# Nanobody recognition of a bacterial nucleotidyltransferase domain

The target was a bacterial protein containing a polymerase beta nucleotidyltransferase domain, and the binder was a nanobody (VHH).

Target sequence: MNGCPDGARHGLSDDTLKRIQQALAQYPQVEQAVLYGSRAKGTFKPGSDIDLTLRGPMLNFSLLGDIEQSLDDLLLPYEIDLSLYEHLNHAELTAHIDRVGQVIYKRHP

Starting nanobody: QLQLVESGGGLVQAGGSMRLSCAASRNVEFYLMGWHRQAPGKQRELVAKILLGTTDYADSVKGRFTISRDNTKNTVYLQMNSLKVEDTAVYYCAARRVASLTSYWGQGTQVTVSS

The predicted pose of the binder on its target:
Amino acid sequence: MNGCPDGARHGLSDDTLKRIQQALAQYPQVEQAVLYGSRAKGTFKPGSDIDLTLRGPMLNFSLLGDIEQSLDDLLLPYEIDLSLYEHLNHAELTAHIDRVGQVIYKRHP
Amino acid sequence: QLQLVESGGGLVQAGGSMRLSCAASRNVEFYLMGWHRQAPGKQRELVAKILLGTTDYADSVKGRFTISRDNTKNTVYLQMNSLKVEDTAVYYCAARRVASLTSYWGQGTQVTVSS
């Protein structure tokens, strides 16, 4: 297991989480995927988005597009809002993610 | 999919005030929300933006316009005071996540400032 938090805390089933993790594992440039927002805070509603930011110094926006397509191909009943952590350039958002973010995928080198 | 609907535009006399609203179809708490405007024959320009507690404004509107948000209503506001004729434009709401590929735009609301 990639050291992910308990699925019950963020409202995503183990199957959903595993499918996301497997898709991300196809991209060695993704070192971590960090869940933030309502699901990380425990304030989500059943249809809430999955707010996910990717960590990895080798990531770029071309790879982000490929990863978005791979996640879309899973046909999950959620909107996945995907971003690159190292490109945020916004102190308050970065602080929120660092404080409440939950690592749901970690590449084991 | 995120839908944005602007409202609150109309005709106002110079020196007056007006508040625009942008209702989002779902939660936008972690989106960079912005108001842009486009006057006839000009390029669209950023007016104000907000992400969490951080705001920024175009120099032409500083001190007169205030952007704010109410996440319980998924709504972003633009309070426009001391309006000038040059503020006449179609005002658009935009939403984007920072360091992401996707942006969403509303259809715009007309603001006309008469002298």

Residues are numbered sequentially along each chain, not by an antibody scheme. The target's site included an acidic cluster (Asp49, Asp51, Asp81), exposed strand backbone at Leu82 and Leu84, and a helical patch formed by Phe61 and Leu64. It also took in Tyr36 and Gly37, and a mixed polar and nonpolar stretch from His87 to His96. The nanobody met this surface with all three binding loops, CDR1, CDR2 and CDR3.

Each mutant was made from, and compared with, the best design so far, called the template. All structures, and all gains, losses and neutral effects, were computed rather than measured.

## 1. Leu101 to Arg

Computed binding went down when Leu101 in CDR3 became Arg. The leucine had rested against the target's Phe61 and Leu64, whereas the mutant could not be placed reliably. A charged guanidinium group was probably a poor partner for these nonpolar side chains.

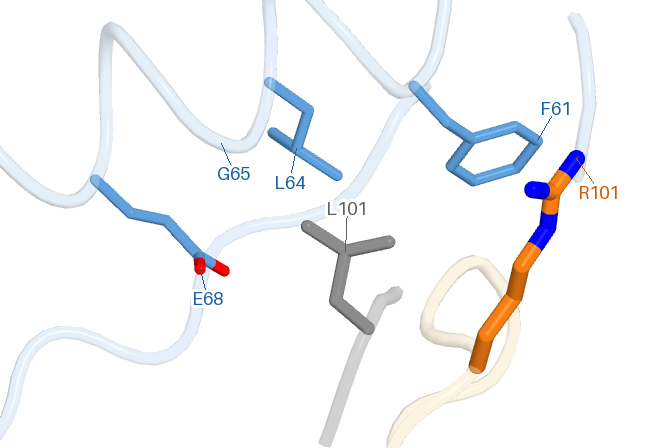
Leu101 to Arg, laid onto the template's pose, with the old side chain in gray, the new one in orange and target residues Phe61, Leu64, Gly65 and Glu68 in blue. Dashes in these pictures mark polar contacts in a single prediction; a bond that most other predictions lack is treated as absent in the text.

## 2. Asn27 to Ser

Changing Asn27 in CDR1 to Ser left the modelled interaction about the same, and the template was kept. The asparagine had only grazed the target's Asp49, and serine made no lasting contact, so there was apparently little to lose.

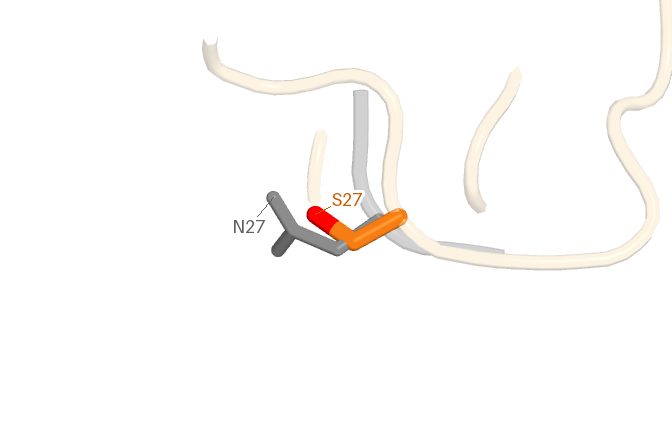
Asn27 to Ser, with no target residue near enough to be drawn.

## 3. Arg97 to Lys

The mutation of Arg97 to Lys in CDR3 was expected neither to help nor to hurt, and was not adopted. Arginine had lain against the target's Asp81 and formed a salt bridge with it. Lysine did both and also paired with Asp51, although the binder's Ser100 lost its hydrogen bond to the backbone of target Leu82. Either long, positive side chain seemed to suit the acidic cluster.

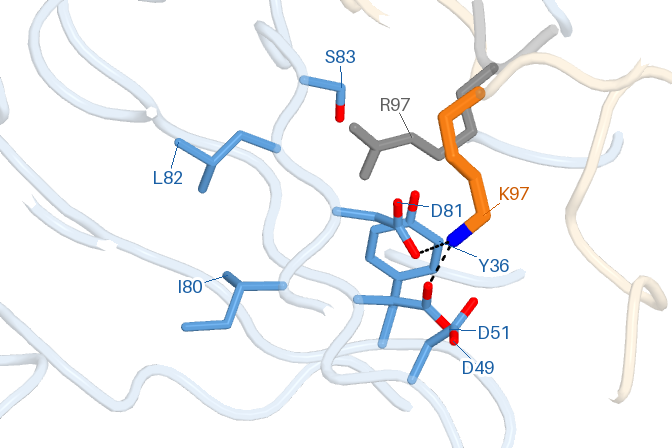
Arg97 to Lys, with target residues including Asp49, Asp51 and Asp81.

## 4. Phe30 to Leu

With Leu in place of Phe30 in CDR1, computed binding held roughly steady, so the template stayed. The ring had covered the target's Tyr36, Gly37 and His96, and leucine still reached Tyr36 and His96. Elsewhere in the binder, Thr54 switched its hydrogen bond from target Glu92 to His90, and Ser100 lost its bond to target Leu82. Nonpolar bulk appeared to serve here without aromaticity.

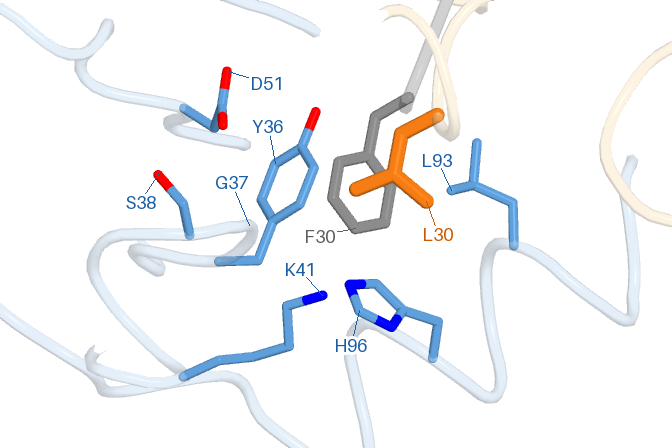
Phe30 to Leu, with target residues including Tyr36, Gly37, Leu93 and His96.

## 5. Leu52 to Arg

Replacing Leu52 in CDR2 with Arg weakened the modelled interaction. Leucine had packed against the target's Glu92 and Leu93; arginine left Leu93 for His90 and formed a salt bridge with Glu92. The binder's Gly53 and Thr54 both lost their hydrogen bonds to Glu92. New bonds from its Leu51 backbone and Thr54 to target His90, and a contact from Phe30 to target Leu93, evidently did not compensate. A new salt bridge may be worth less than the arrangement it displaces.

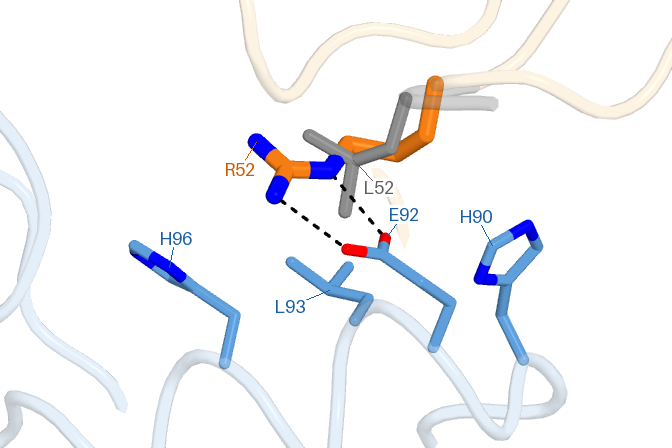
Leu52 to Arg beside the target's His90, Glu92, Leu93 and His96.

## 6. Tyr31 to His

Tyr31 to His, in CDR1, made little difference to computed binding and was not carried forward. Tyrosine had hydrogen-bonded to the target's Asp81, which the shorter histidine scarcely reached. The bond between binder Thr54 and target Glu92 also disappeared, suggesting that neither bond was essential.

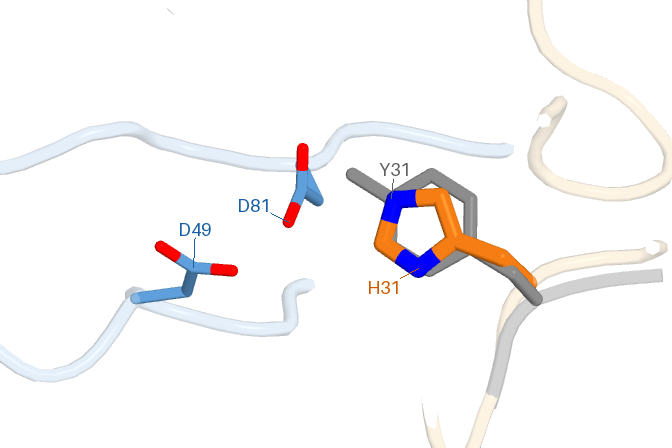
Tyr31 to His near the target's Asp49 and Asp81.

## 7. Leu101 to Tyr

The mutant with Tyr in place of Leu101 was expected to be a weaker binder. Where leucine had engaged the target's Phe61 and Leu64, tyrosine merely brushed Phe61. Added packing of binder Phe30 on target Leu93, and of binder Tyr31 on target Asp81, did not make up the difference. The flat, polar-tipped ring probably fitted the helical patch less well than a compact aliphatic group.

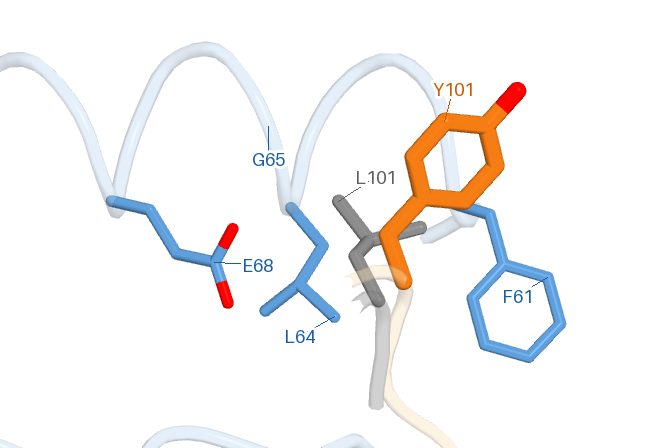
Leu101 to Tyr beside the target's Phe61, Leu64, Gly65 and Glu68.

## 8. Leu52 to Lys

Computed binding fell sharply on changing Leu52 to Lys. No dependable bound structure emerged, so the cause could only be inferred. As with arginine, a positive charge near the target's Glu92 seemed no substitute for leucine's fit against Glu92 and Leu93.

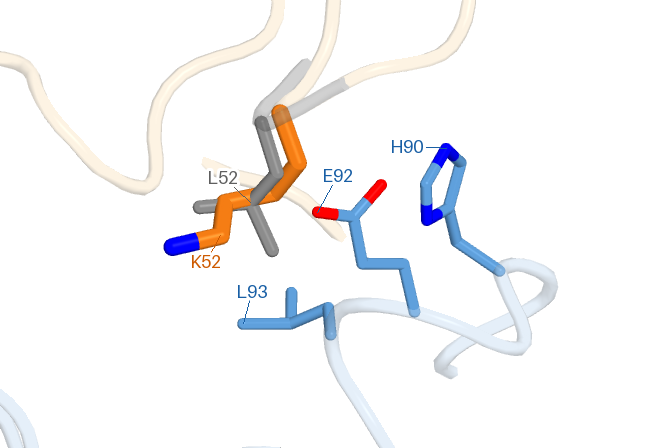
Leu52 to Lys with the target's His90, Glu92 and Leu93.

## 9. Leu101 to Trp

Mutating Leu101 to Trp was expected to hurt. The mutant's position on the target was uncertain, leaving no clear counterpart to leucine's contacts with target Phe61 and Leu64. Since tryptophan is largely nonpolar, the result suggested that size and shape mattered here as well as hydrophobicity.

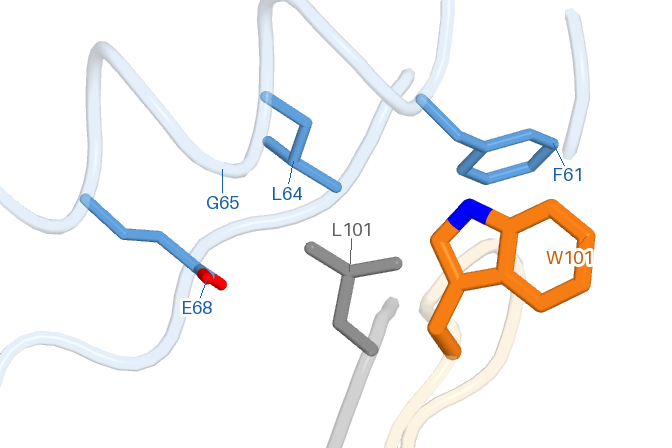
Leu101 to Trp with the target's Phe61, Leu64, Gly65 and Glu68.

## 10. Leu51 to Ser

The modelled interaction became much weaker when Leu51 in CDR2 was changed to Ser. Leucine had leaned on the target's His90, and the mutant had no well-defined binding mode. Small, polar serine presumably could not cover the histidine ring, and may also have given the loop less support.

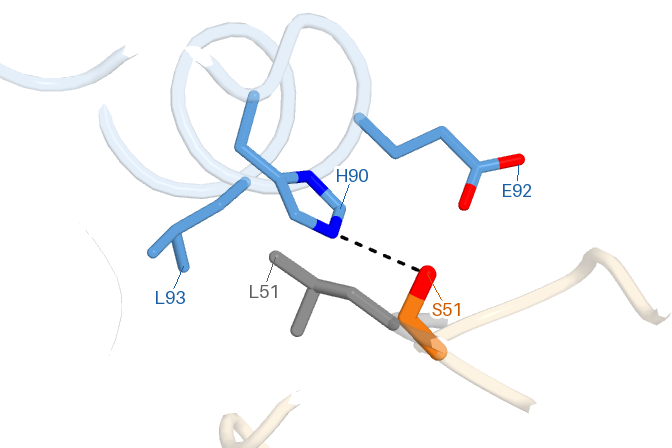
Leu51 to Ser with the target's His90, Glu92 and Leu93.

## 11. Ala99 to Leu

Ala99 to Leu, in CDR3, was expected to give a far weaker binder. Alanine had made a backbone-to-backbone hydrogen bond with the target's Leu84 while nestling against Leu84, His87 and Leu88. The mutant could not be positioned with confidence. Such a bond requires the main chains to approach closely, which probably left no room for leucine.

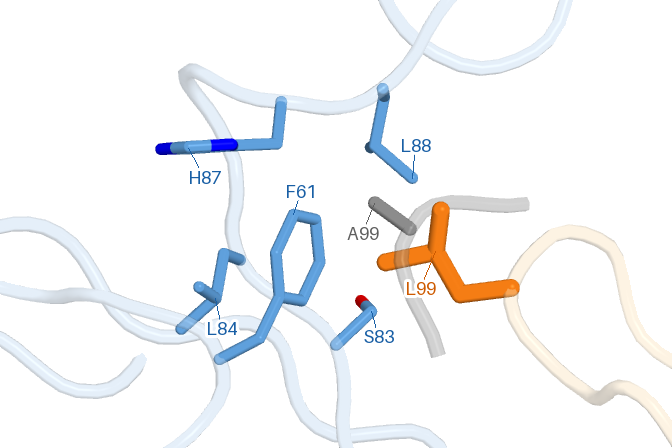
Ala99 to Leu with the target's Phe61, Ser83, Leu84, His87 and Leu88.

## 12. Leu52 to Ile

Exchanging Leu52 for Ile lowered computed binding. Leucine's packing against target Glu92 and Leu93 gave way to an uncertain complex. Isoleucine has the same size and similar hydrophobicity but branches nearer the backbone, so this position appeared to depend on leucine's particular shape.

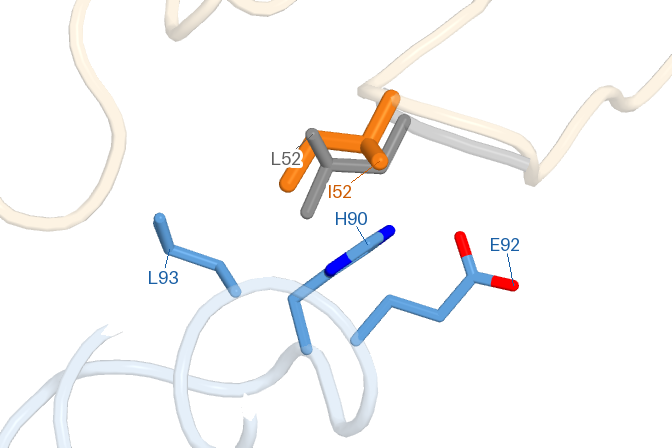
Leu52 to Ile with the target's His90, Glu92 and Leu93.

## 13. Arg97 to His

Substituting His for Arg97 was expected to hurt greatly. Arginine had paired with the target's Asp81, but the mutant yielded no trustworthy geometry. Histidine is shorter than arginine or lysine and mostly uncharged at neutral pH, so it probably lacked the reach, the charge or both.

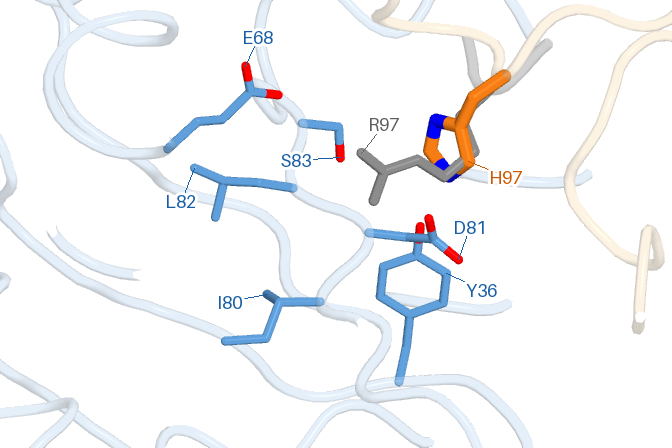
Arg97 to His, with target residues including Tyr36, Glu68 and Asp81.

## 14. Ala99 to Gly

Computed binding went up when Ala99 became Gly, and this mutant became the template. Glycine kept the backbone hydrogen bond to the target's Leu84 while giving up alanine's packing on Leu84, His87 and Leu88. The binder's Phe30 and Tyr31 gained packing on target Leu93 and Asp81, respectively, and its Arg97 gained a salt bridge to Glu68. In exchange, binder Glu29, Ser100 and Leu101 lost their respective contacts with target Lys41, Leu82 and Leu64.

The order of glycine, then alanine, then leucine suggested a tight spot, where removing even a methyl group let the interface settle differently. Glycine's backbone freedom may also have contributed.

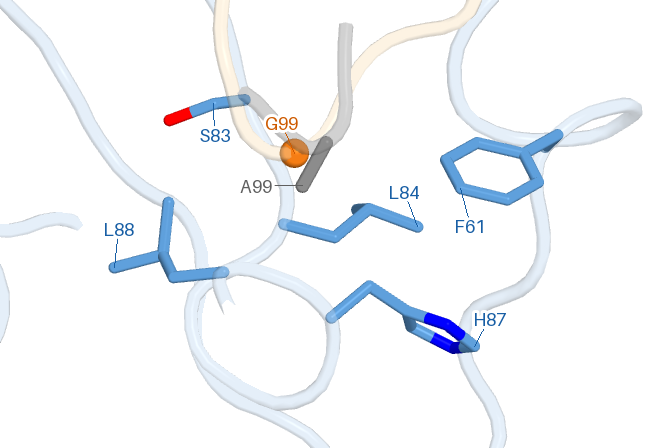
Ala99 to Gly with the target's Phe61, Ser83, Leu84, His87 and Leu88.

## 15. Tyr31 to Trp

On the Gly99 template, Tyr31 to Trp strengthened the modelled interaction and was carried forward. Tyrosine had both packed against and hydrogen-bonded to the target's Asp81; in this model tryptophan retained only the packing. Binder Glu29 regained its salt bridge to target Lys41 and the Thr54 backbone bonded to target Glu92, while binder Val98 loosened from target Leu88 and Leu93. The broader ring may have offered a better packing surface, but the contacts did not single out a cause.

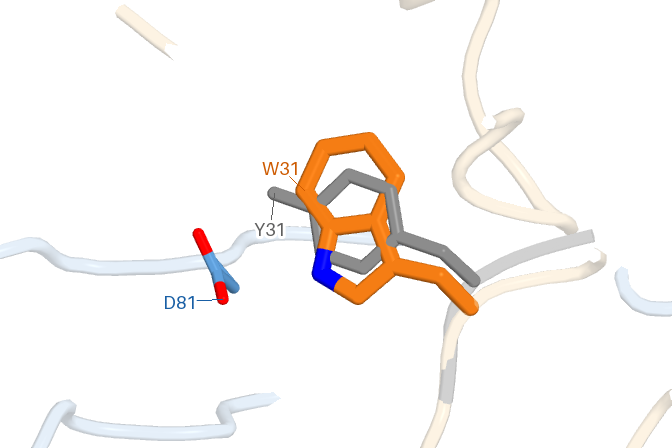
Tyr31 to Trp beside the target's Asp81.

## 16. Val98 to Leu

Val98 to Leu, in CDR3, was expected to help, and it joined Trp31 and Gly99 in the template. Valine had been only skimming the target's Ser83, Leu88 and Leu93. Leucine, longer by one carbon, sat against Leu88 and His90, probably filling space that valine had left open.

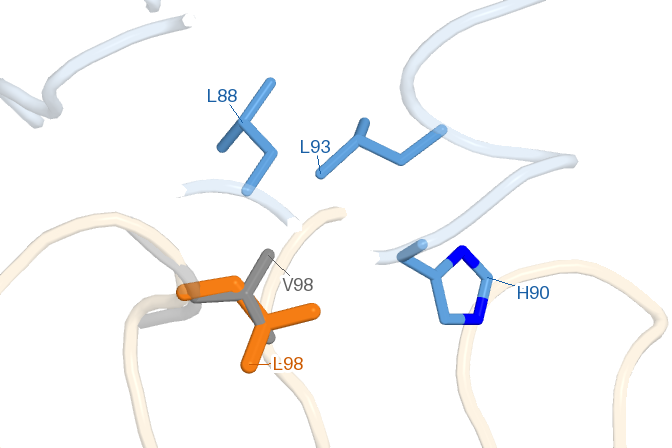
Val98 to Leu beside the target's Leu88, His90 and Leu93.

## 17. Gly53 to Ser

Computed binding was essentially unchanged by Gly53 to Ser in CDR2, and the template kept glycine. Serine preserved the backbone hydrogen bond to the target's Glu92 and added another through its hydroxyl. Meanwhile, binder Arg97 traded its links to target Tyr36, Asp51 and the Asp81 backbone for links to Glu68 and the Leu82 backbone. The extra bond may only have repaid the cost of removing water from the hydroxyl.

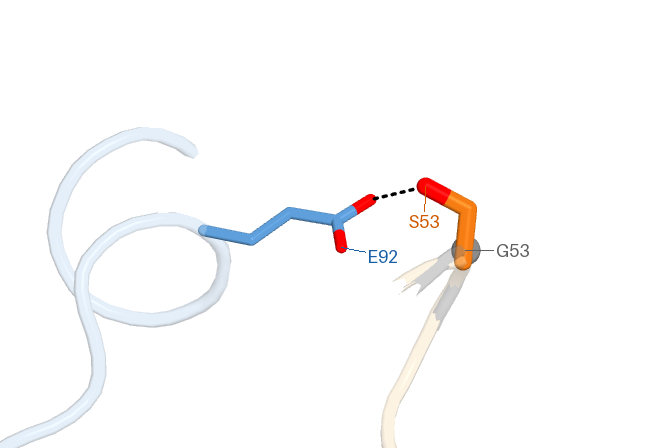
Gly53 to Ser beside the target's Glu92.

## The resulting complex

The best design was mutant 16, which combined Tyr31 to Trp, Val98 to Leu and Ala99 to Gly. It was expected to be a far stronger binder than the starting nanobody, and its interface was predicted with confidence.

Final nanobody: QLQLVESGGGLVQAGGSMRLSCAASRNVEFWLMGWHRQAPGKQRELVAKILLGTTDYADSVKGRFTISRDNTKNTVYLQMNSLKVEDTAVYYCAARRLGSLTSYWGQGTQVTVSS

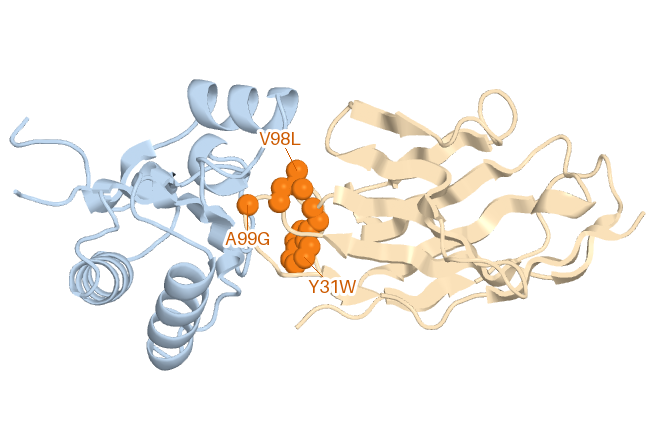
The whole final complex, with the target in pale blue, the binder in pale orange and the residues changed from the start as orange spheres.

## What the target wants from a binder

In CDR3, the predictions favored a long, positive side chain at position 97, facing the target's Asp51 and Asp81; Arg and Lys served about equally, and His far less well. They favored Leu at 98 against target Leu88 and His90, and Gly at 99, where the backbone bonded to target Leu84 and bulk was costly. At 101, beside target Phe61, Leu was preferred to Arg and to large aromatic rings.

In CDR2, they favored leucines at 51 and 52 over the target's His90, Glu92 and Leu93, with binder residues 53 and 54 hydrogen-bonding to Glu92. The changes to avoid were Ser at 51 and a positive charge or Ile at 52.

CDR1 appeared more tolerant. Position 30 accepted Phe or Leu against target Tyr36 and His96, and Trp did best at 31, where it both packed on and hydrogen-bonded to target Asp81 in the final model. The binder's Arg26 paired with target Asp49 and Asp81 but was never varied. Overall, the predictions favored positive charge at the acidic cluster, a close backbone approach to the strand and well-fitted nonpolar side chains around it, while an added salt bridge or side-chain hydrogen bond from position 52 or 53 brought no computed gain.